Reshaping a nanobody's loops against a cytoplasmic protein

The starting design is a 118-residue nanobody, and the model cannot say with any confidence how it sits on its target, a cytoplasmic protein or possibly one domain of it. Nothing here is measured in a lab: every structure and every verdict on binding is a prediction.

The target: MDLDPVVTNPDAYRVIFENDRVRVLEYRDQPGHRTQPHQHPDSVMYTLSSFRRKLGVGGREVEVELQAGEARWLDAQEHYGENIGDSPTHTIFVELKEPAPGAAPGAAPAGGQPLGPSA

The starting nanobody: QVQLVETGGGLVQAGGSLRLSCATSGFTISFLRVGWYRQAPGKERELVASIRFDGRTNYADSVKGRFTISRDNAKNTISLEMNSLKPDDTAVYYCNISLFGWVDFDNWGQGTQVTVSS

The two are predicted to dock like this:
């Protein structure tokens, strides 16, 4: 029922930042690792390693290969993945919280700390 | 077994209308971007329209205002309503799904022929 990556795959995903607009996840695995099915909201993925993966979605599988340093938009989607390469997967996901306003004006959150350097 | 089956093509006069349907089986399209593509003889396959799980749509400039994509997740179907058809719309039409919005699956169906006579 709960398809949150940090619930379904706690050994691979961890939260490294969160506010009322975004949640940033760090994902790490080793060759051969296969995730449980999970769902991301609309997000930006940034690769920190080069990897080759098999992705399962909608009952179909596809292989993808990405290089370190790539940024990709991800439509909100349920999927599972398997590291089929010979190197670790290391990626960052910036998950967007809905509803997103248009261009972010840099306004401070109500009742909280201002965004950016403040502490 | 995972399948995509396109239907609804045919021969139609310019200015006419057709409704294409894509039946999907062996998988669920509920959280996927799905799209219609077309390929005319001697040309590359091109995206015509896509629709996200949340209903947001995108259309090629050449079909905006004339074509409407829709989806029925409960029936695992995608439709393309085509109005004001032109001879340049003649092509084989295919449906497919897209992982994350940018990885097209390379297991295409047979397609359905649309022929628009002048």
């Amino acid at each position: 029922m709960d398809l949150d990556p940090v619930v379904t795959n706690p050994d691979a995903y961890r939260v490294i930042f969160e506010n009322d607009r975004v949640r940033v996840l760090e994902y790490r695995d080793q060759p051969g690792h296969r995730t449980q099915p999970h769902q991301h909201p609309d997000s930006v993925m940034y690769t920190l390693s080069s990897f080759r993966r098999k992705l399962g979605v909608g009952g179909r599988e596809v292989e993808v290969e990405l290089q370190a340093g790539e940024a990709r938009w991800l439509d909100a989607q349920e999927h599972y993945g398997e590291n089929i390469g010979d190197s670790p997967t290391h990626t960052i996901f910036v998950e967007l919280k809905e509803p997103a306003p248009g261009a972010a004006p840099g306004a401070a959150p109500a009742g909280g700390q201002p965004l950016g350097p403040s502490a | 077994q995972v399948q995509l089956v396109e239907t609804g093509g045919g021969l139609v006069q310019a200015g006419g209308s057709l409704r294409l349907s894509c039946a999907t089986s062996g998988f669920t399209i509920s959280f996927l971007r799905v799209g219609w593509y077309r390929q005319a003889p001697g040309k590359e396959r091109e995206l015509v329209a896509s629709i996200r799980f949340d209903g947001r749509t995108n259309y090629a400039d050449s079909v905006k205002g004339r074509f409407t994509i829709s989806r029925d997740n409960a029936k695992n179907t995608i439709s393309l309503e085509m109005n004001s058809l032109k001879p340049d719309d003649t092509a084989v039409y295919y449906c497919n799904i897209s992982l994350f919005g940018w990885v097209d699956f390379d297991n295409w169906g047979q397609g359905t022929q649309v022929t628009v006579s002048s």

Residues are numbered straight along each chain, without an antibody numbering scheme. Each candidate makes one or two swaps in the current lead, the best design so far. Swapped residues always belong to the nanobody, and the residues they touch belong to the target.

We begin with glutamine in place of Phe31, a CDR1 residue with no reliable contacts to describe yet. This sequence is predicted to bind more tightly and becomes the current lead. It has a credible pose, though Gln31 only grazes the target's Gln77, too little to explain the gain.

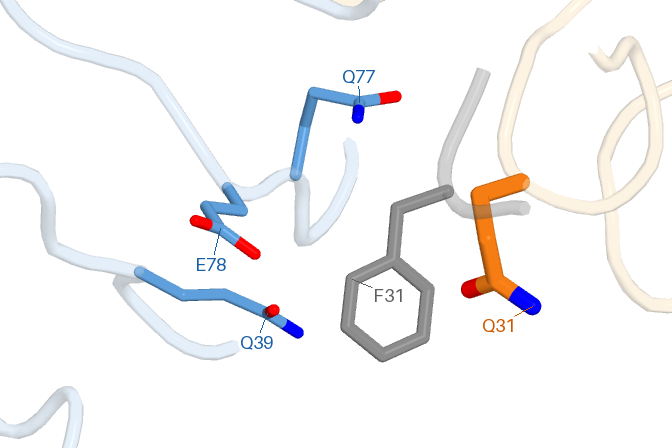
Glutamine in place of Phe31 near the target's Gln39, Gln77 and Glu78, with the old side chain gray, the new one orange and target residues blue. These views use one predicted model apiece and draw its polar contacts as dashes; only those that persist from model to model count as bonds in the text.

Next come tyrosine in place of Arg33 and valine in place of Phe100. Arg33, in CDR1, forms a salt bridge with the target's Asp75. Phe100, in CDR3, rests against Leu74, Gln77 and His79 and hydrogen-bonds backbone to backbone with Asp75. The predicted advantage goes to the current lead by a wide margin. The candidate has no dependable pose, and either the lost charge or the lost ring could be responsible.

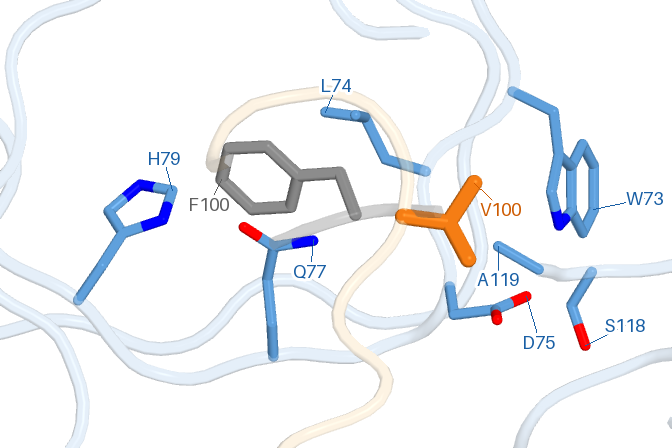
Valine in place of Phe100, with the target's Leu74, Asp75, Gln77 and His79.

Another candidate puts glycine in place of Leu32, which leans on the target's Val57, and valine in place of Arg33, the partner of Asp75. With these swaps, the binder likely ranks far below the current lead. The model can no longer place it, perhaps because CDR1 gives up a hydrophobic contact and a charge together.

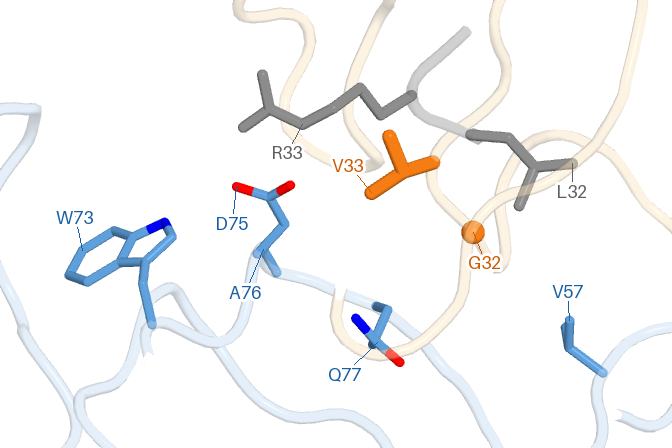
Glycine in place of Leu32 and valine in place of Arg33, near the target's Val57 and Asp75.

Now arginine goes in place of Leu32, beside Val57, and glutamine in place of Asn107, a CDR3 residue that brushes the target's Arg60. The computed call is much weaker binding, with no settled pose. A charged side chain may be a poor neighbor for valine, though the swaps cannot be separated.

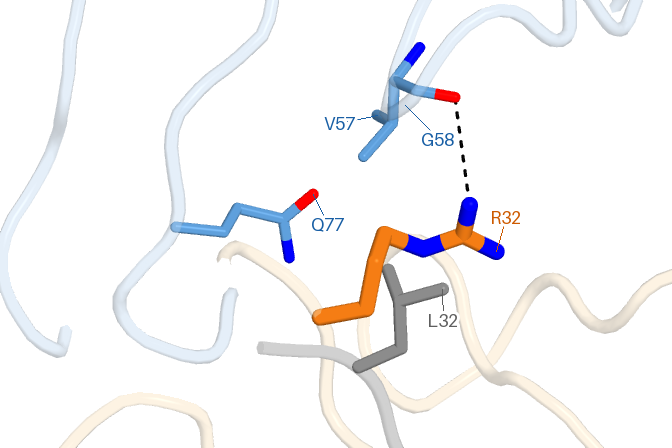
Arginine in place of Leu32, with the target's Val57, Gly58 and Gln77.

Glutamine in place of Arg33 changes only the residue paired with Asp75. It is predicted to destabilize the complex severely, and the pose becomes uncertain. Glutamine can hydrogen-bond but carries no charge, so the salt bridge is probably what matters, which fits the tyrosine and valine candidates too.

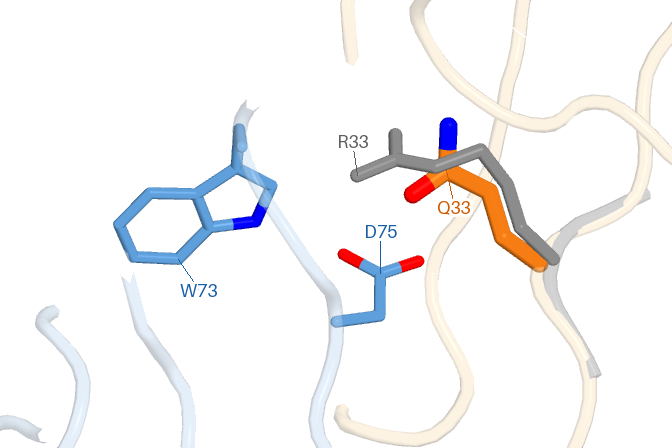
Glutamine in place of Arg33, laid onto the earlier pose beside the target's Trp73 and Asp75.

In CDR2, glycine goes in place of Arg52, which forms salt bridges with the target's Asp42 and Asp75. The swap is a predicted setback for binding and leaves no trustworthy pose. These acidic loop residues seem to favor a positive partner, and glycine offers no side chain at all.

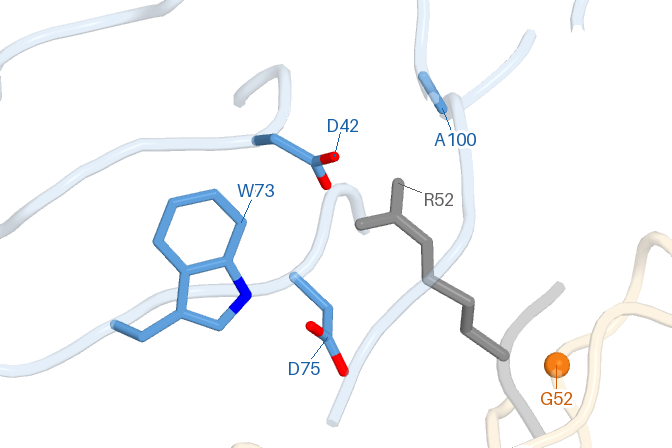
Glycine in place of Arg52, with the target's Asp42 and Asp75.

In CDR3, methionine goes in place of Leu99 and tryptophan in place of Gly101. Leu99 nestles against the target's Leu55, Val57 and Gln77, while Gly101 just reaches Asp75. This sequence is predicted to bind far more loosely, without a clear pose. A large ring may not fit where glycine sat, but methionine could share the blame.

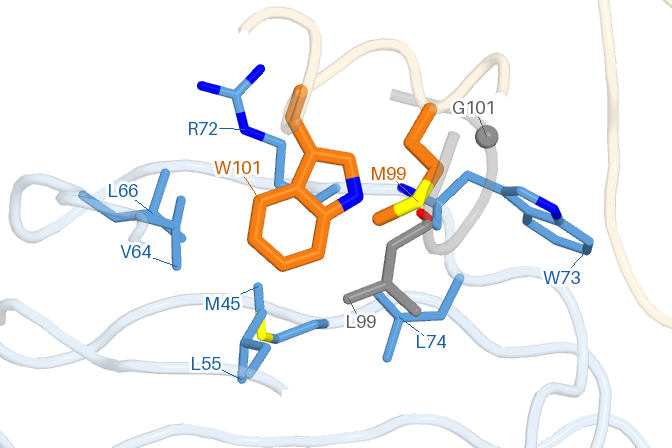
Methionine in place of Leu99 and tryptophan in place of Gly101, laid onto the earlier pose near the target's Leu55, Trp73 and Leu74.

Leucine in place of Arg33, the partner of Asp75, comes with glycine in place of Arg56. That CDR2 arginine pairs with the target's Asp42, touches Ala100 and hydrogen-bonds to the backbone of Pro101. The modelled comparison strongly favors the current lead, and the candidate's position is unresolved. Losing Arg33 might be enough, so this says little about Arg56.

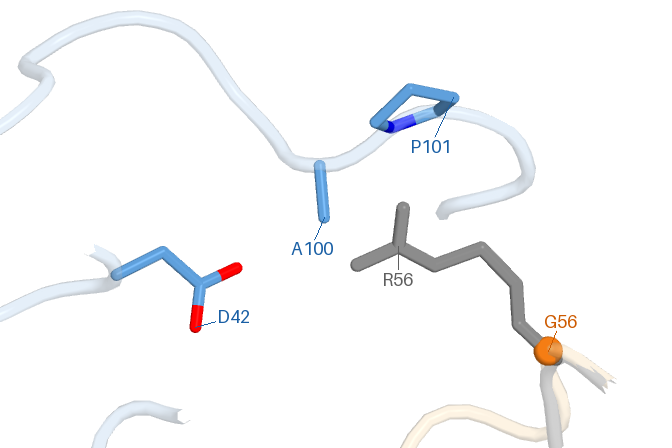
Glycine in place of Arg56, laid onto the earlier pose with the target's Asp42, Ala100 and Pro101.

Then comes lysine in place of Phe100, whose ring lies against Leu74, Gln77 and His79 while its backbone bonds to Asp75. With lysine, the binder likely ranks above the current lead, and it takes over that role. The pose shifts. Lys100 rests on the target's Trp73, keeps the backbone pairing with Asp75, and adds hydrogen bonds from its own backbone to Asp75 and Gln77.

Elsewhere, the nanobody's Gln31 and Leu32 reach the target's Gly58, and its Trp102 reaches Phe51. In exchange, Arg52 lets go of Asp75, Arg56 of Asp42, and Leu99 of Leu55. Lysine makes no salt bridge, so the benefit may come from how the loop reseats.

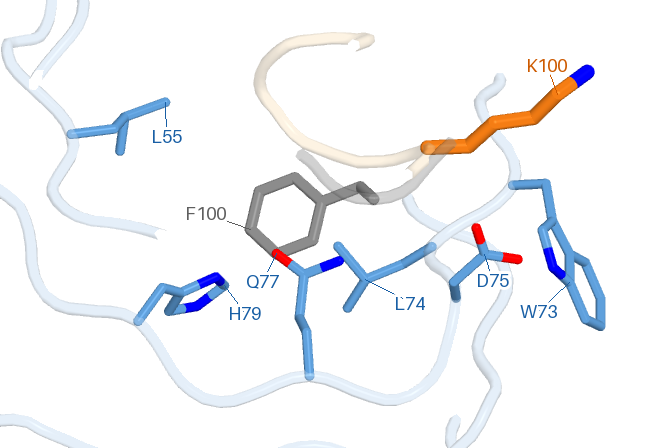
Lysine in place of Phe100, with the target's Trp73, Leu74, Asp75 and Gln77.

Back in CDR1, glutamine goes in place of Thr28 and phenylalanine in place of Leu32. Both old residues touch the target's Gly58, and Thr28 also bonds to it backbone to backbone. Predicted binding is greatly improved, making this the current lead. Gln28 keeps those contacts and extends to Gly59, and Phe32 covers Val57 as well as Gly58, though the nanobody's Gln31 loses its hydrogen bond to Gly58. Larger side chains may cover this glycine loop better, but neither swap can claim the credit alone.

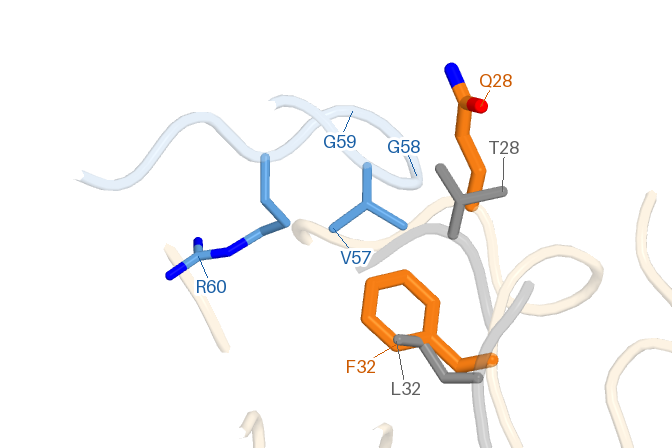
Glutamine in place of Thr28 and phenylalanine in place of Leu32, along the target's Val57, Gly58, Gly59 and Arg60.

Aspartate in place of Gly26, a CDR1 residue skimming the target's Arg60, is paired with glutamine in place of Arg33, still bridged to Asp75. Together they destabilize the modelled complex. Asp26 finds no steady partner and Gln33 only grazes Asp75, while the nanobody's Gln28 slips off Gly59 and its Leu99 off Asp75. The missing salt bridge is again a suspect.

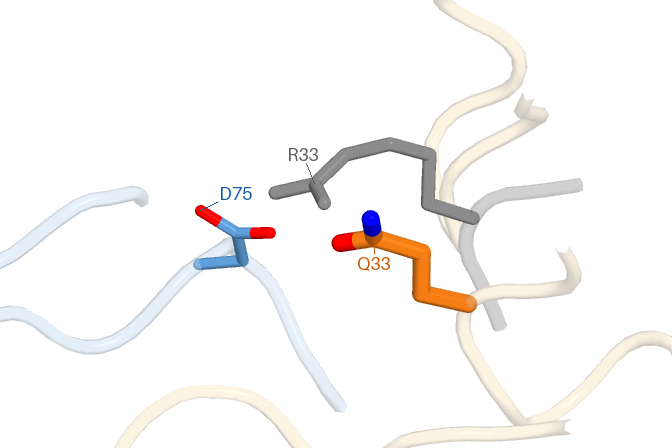
Glutamine in place of Arg33, with the target's Asp75.

Aspartate in place of Gly26, next to Arg60, is also tried alone. It is predicted to be roughly neutral for binding, and the current lead stays. Asp26 skims Arg60 without forming a salt bridge, and Gln28 again leaves Gly59. That points to the Arg33 swap as the main cost in the previous pair.

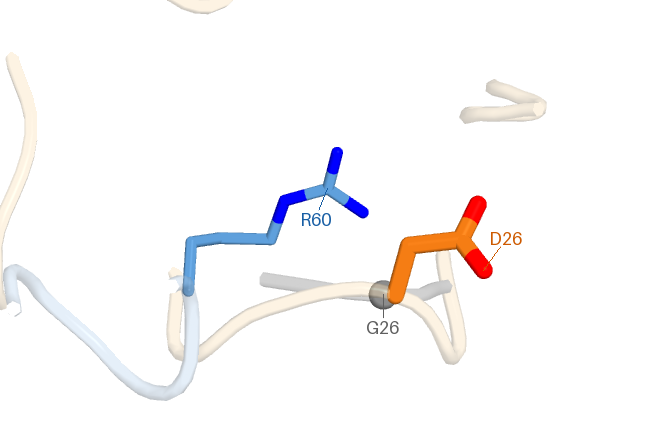
Aspartate in place of Gly26, with the target's Arg60.

Serine in place of Phe32 changes the side chain covering Val57 and Gly58. This sequence is predicted to bind more loosely. Ser32 makes no lasting contact, and although the nanobody's Phe27 moves onto Gly58, its Leu99 loses Asp75. Position 32 seems to need hydrophobic bulk, consistent with the glycine and arginine candidates.

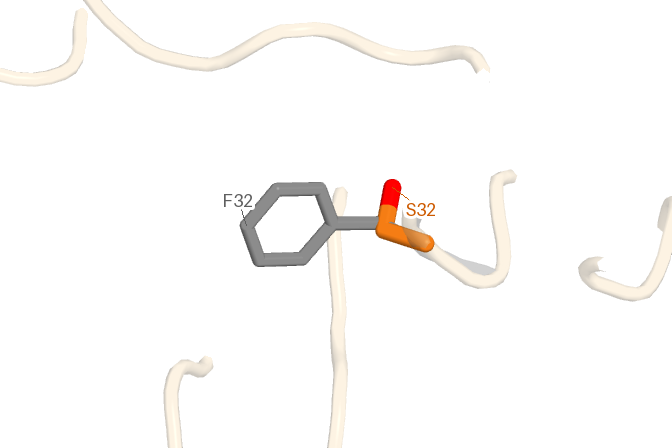
Serine in place of Phe32, with the old binder laid onto the new pose and no target residue close enough to draw.

Next are tyrosine in place of Phe53 and glutamate in place of Asp104. Phe53, in CDR2, sits against the target's Gln39, Ala76, Gln77 and Glu78, and Asp104, in CDR3, forms a salt bridge with Arg72. The current lead holds a large predicted advantage, and the candidate cannot be placed reliably. Both swaps are conservative, so at least one site may have little room for an added hydroxyl or a longer chain.

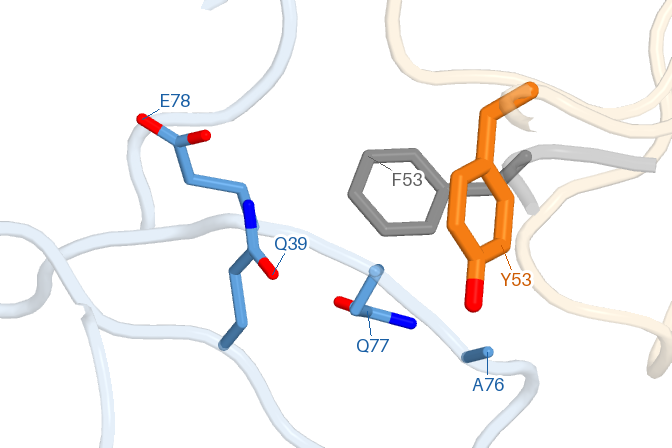
Tyrosine in place of Phe53, laid onto the earlier pose with the target's Gln39, Ala76, Gln77 and Glu78.

Proline in place of Phe27, which lies against the target's Arg60 from CDR1, comes with tyrosine in place of Asp104, the partner of Arg72. The binder likely ranks far below the current lead, and no firm pose emerges. Proline constrains the backbone and tyrosine removes a charge, so either could be the cause.

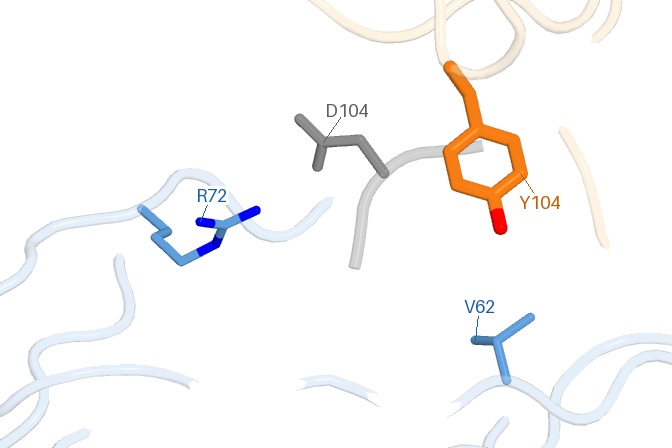
Tyrosine in place of Asp104, laid onto the earlier pose with the target's Val62 and Arg72.

Serine goes in place of Leu99, now resting against Asp75 and Gln77. The computed call is sharply weakened binding. Ser99 hydrogen-bonds to Gln77 and the nanobody's Trp102 picks up Leu66, while its Gln28 loses Gly59. The new bond apparently cannot replace the space leucine fills, and the earlier methionine candidate leaves open whether shape matters too.

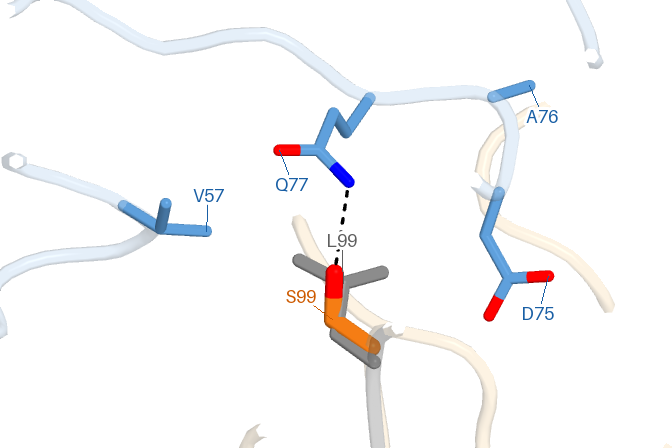
Serine in place of Leu99, with the target's Val57, Asp75, Ala76 and Gln77.

Aspartate in place of Gly101 comes with glutamine in place of Asp104. The backbone of Gly101 hydrogen-bonds to the target's Arg72 and Trp73, and Asp104 pairs with Arg72. The swaps are predicted to destabilize the complex greatly. The nanobody adopts a different pose, with Asp101 making no steady contact and Gln104 brushing Leu48 and His90. Probably CDR3 loses its hold on the Arg72 strand, through either swap or both.

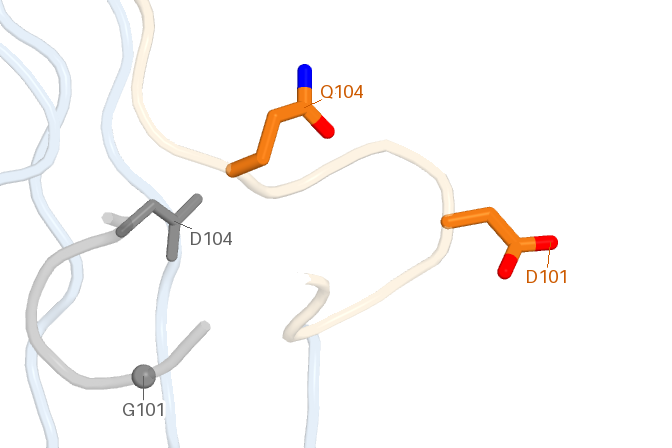
Aspartate in place of Gly101 and glutamine in place of Asp104, with the old binder laid onto the new pose and no target residue close enough to draw.

Asparagine goes in place of Lys100 and isoleucine in place of Val103, both in CDR3. Lys100 touches Trp73 and bonds through its backbone to Asp75 and Gln77, while Val103 sits against the target's Leu55, Val62 and Val64. The pair is a major predicted setback. The pose shifts, with Asn100 touching Leu74 and bonding to Gln77 and the backbone of Asp75, and Ile103 losing Leu55. The nanobody's Phe32 gains Arg60, Arg52 regains Asp75 and Leu99 regains Val57, but Gln28 leaves Gly58 and Gly59 entirely. The shift may cost CDR1 its grip on that loop, though which swap drives it is unclear.

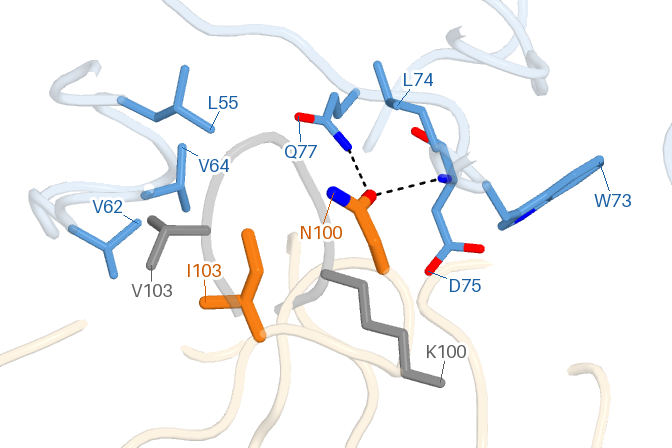
Asparagine in place of Lys100 and isoleucine in place of Val103, with the target's Leu55, Val62, Val64, Trp73 and Asp75.

The best design overall carries Gln28, Gln31, Phe32 and Lys100. It has a confidently modelled interface and is predicted to bind far better than the start.

Its sequence: QVQLVETGGGLVQAGGSLRLSCATSGFQISQFRVGWYRQAPGKERELVASIRFDGRTNYADSVKGRFTISRDNAKNTISLEMNSLKPDDTAVYYCNISLKGWVDFDNWGQGTQVTVSS

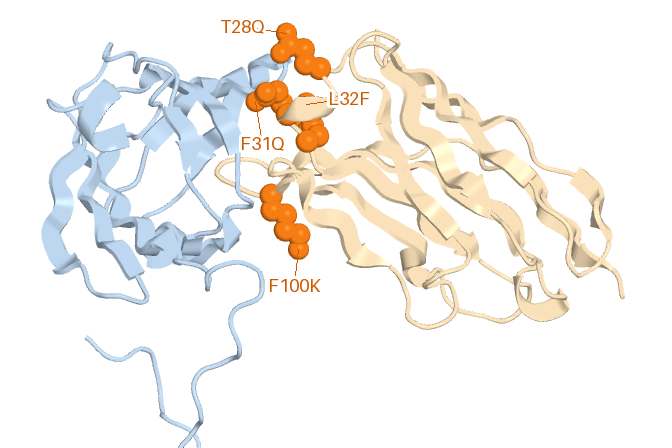
The final complex, with the target pale blue, the nanobody pale orange and the side chains that differ from the start as orange spheres.

Against this target, the predictions favor a CDR3 that hydrogen-bonds through its backbone along the stretch from Arg72 to Gln77, with lysine at 100, glycine at 101 and leucine filling the space at 99. Beside these, the nanobody's Trp102, Val103 and Phe105 cover a largely hydrophobic strand surface that includes the target's Met45, Phe51, Leu55, Val57, Val62, Val64 and Phe93. Trp102 and Phe105 are never swapped, so their importance is inferred from contacts alone.

In CDR1, the predictions favor glutamines at 28 and 31 and a large hydrophobic side chain at 32, set against the target's Val57 to Gly59, while position 26 tolerates aspartate. Opposite charges complete the interface: the nanobody's Arg33 meets Asp75, Arg52 meets Asp42, Arg56 meets Glu98, and Asp104 meets Arg72.

The clearest things to avoid are removing the charge at 33 or 52 and putting a small polar residue at 32 or 99. Changes to Phe27, Phe53, Arg56, Gly101, Val103 and Asp104 appear only in paired swaps with poor predicted binding, so keeping those residues is prudent, though the evidence for each is less direct.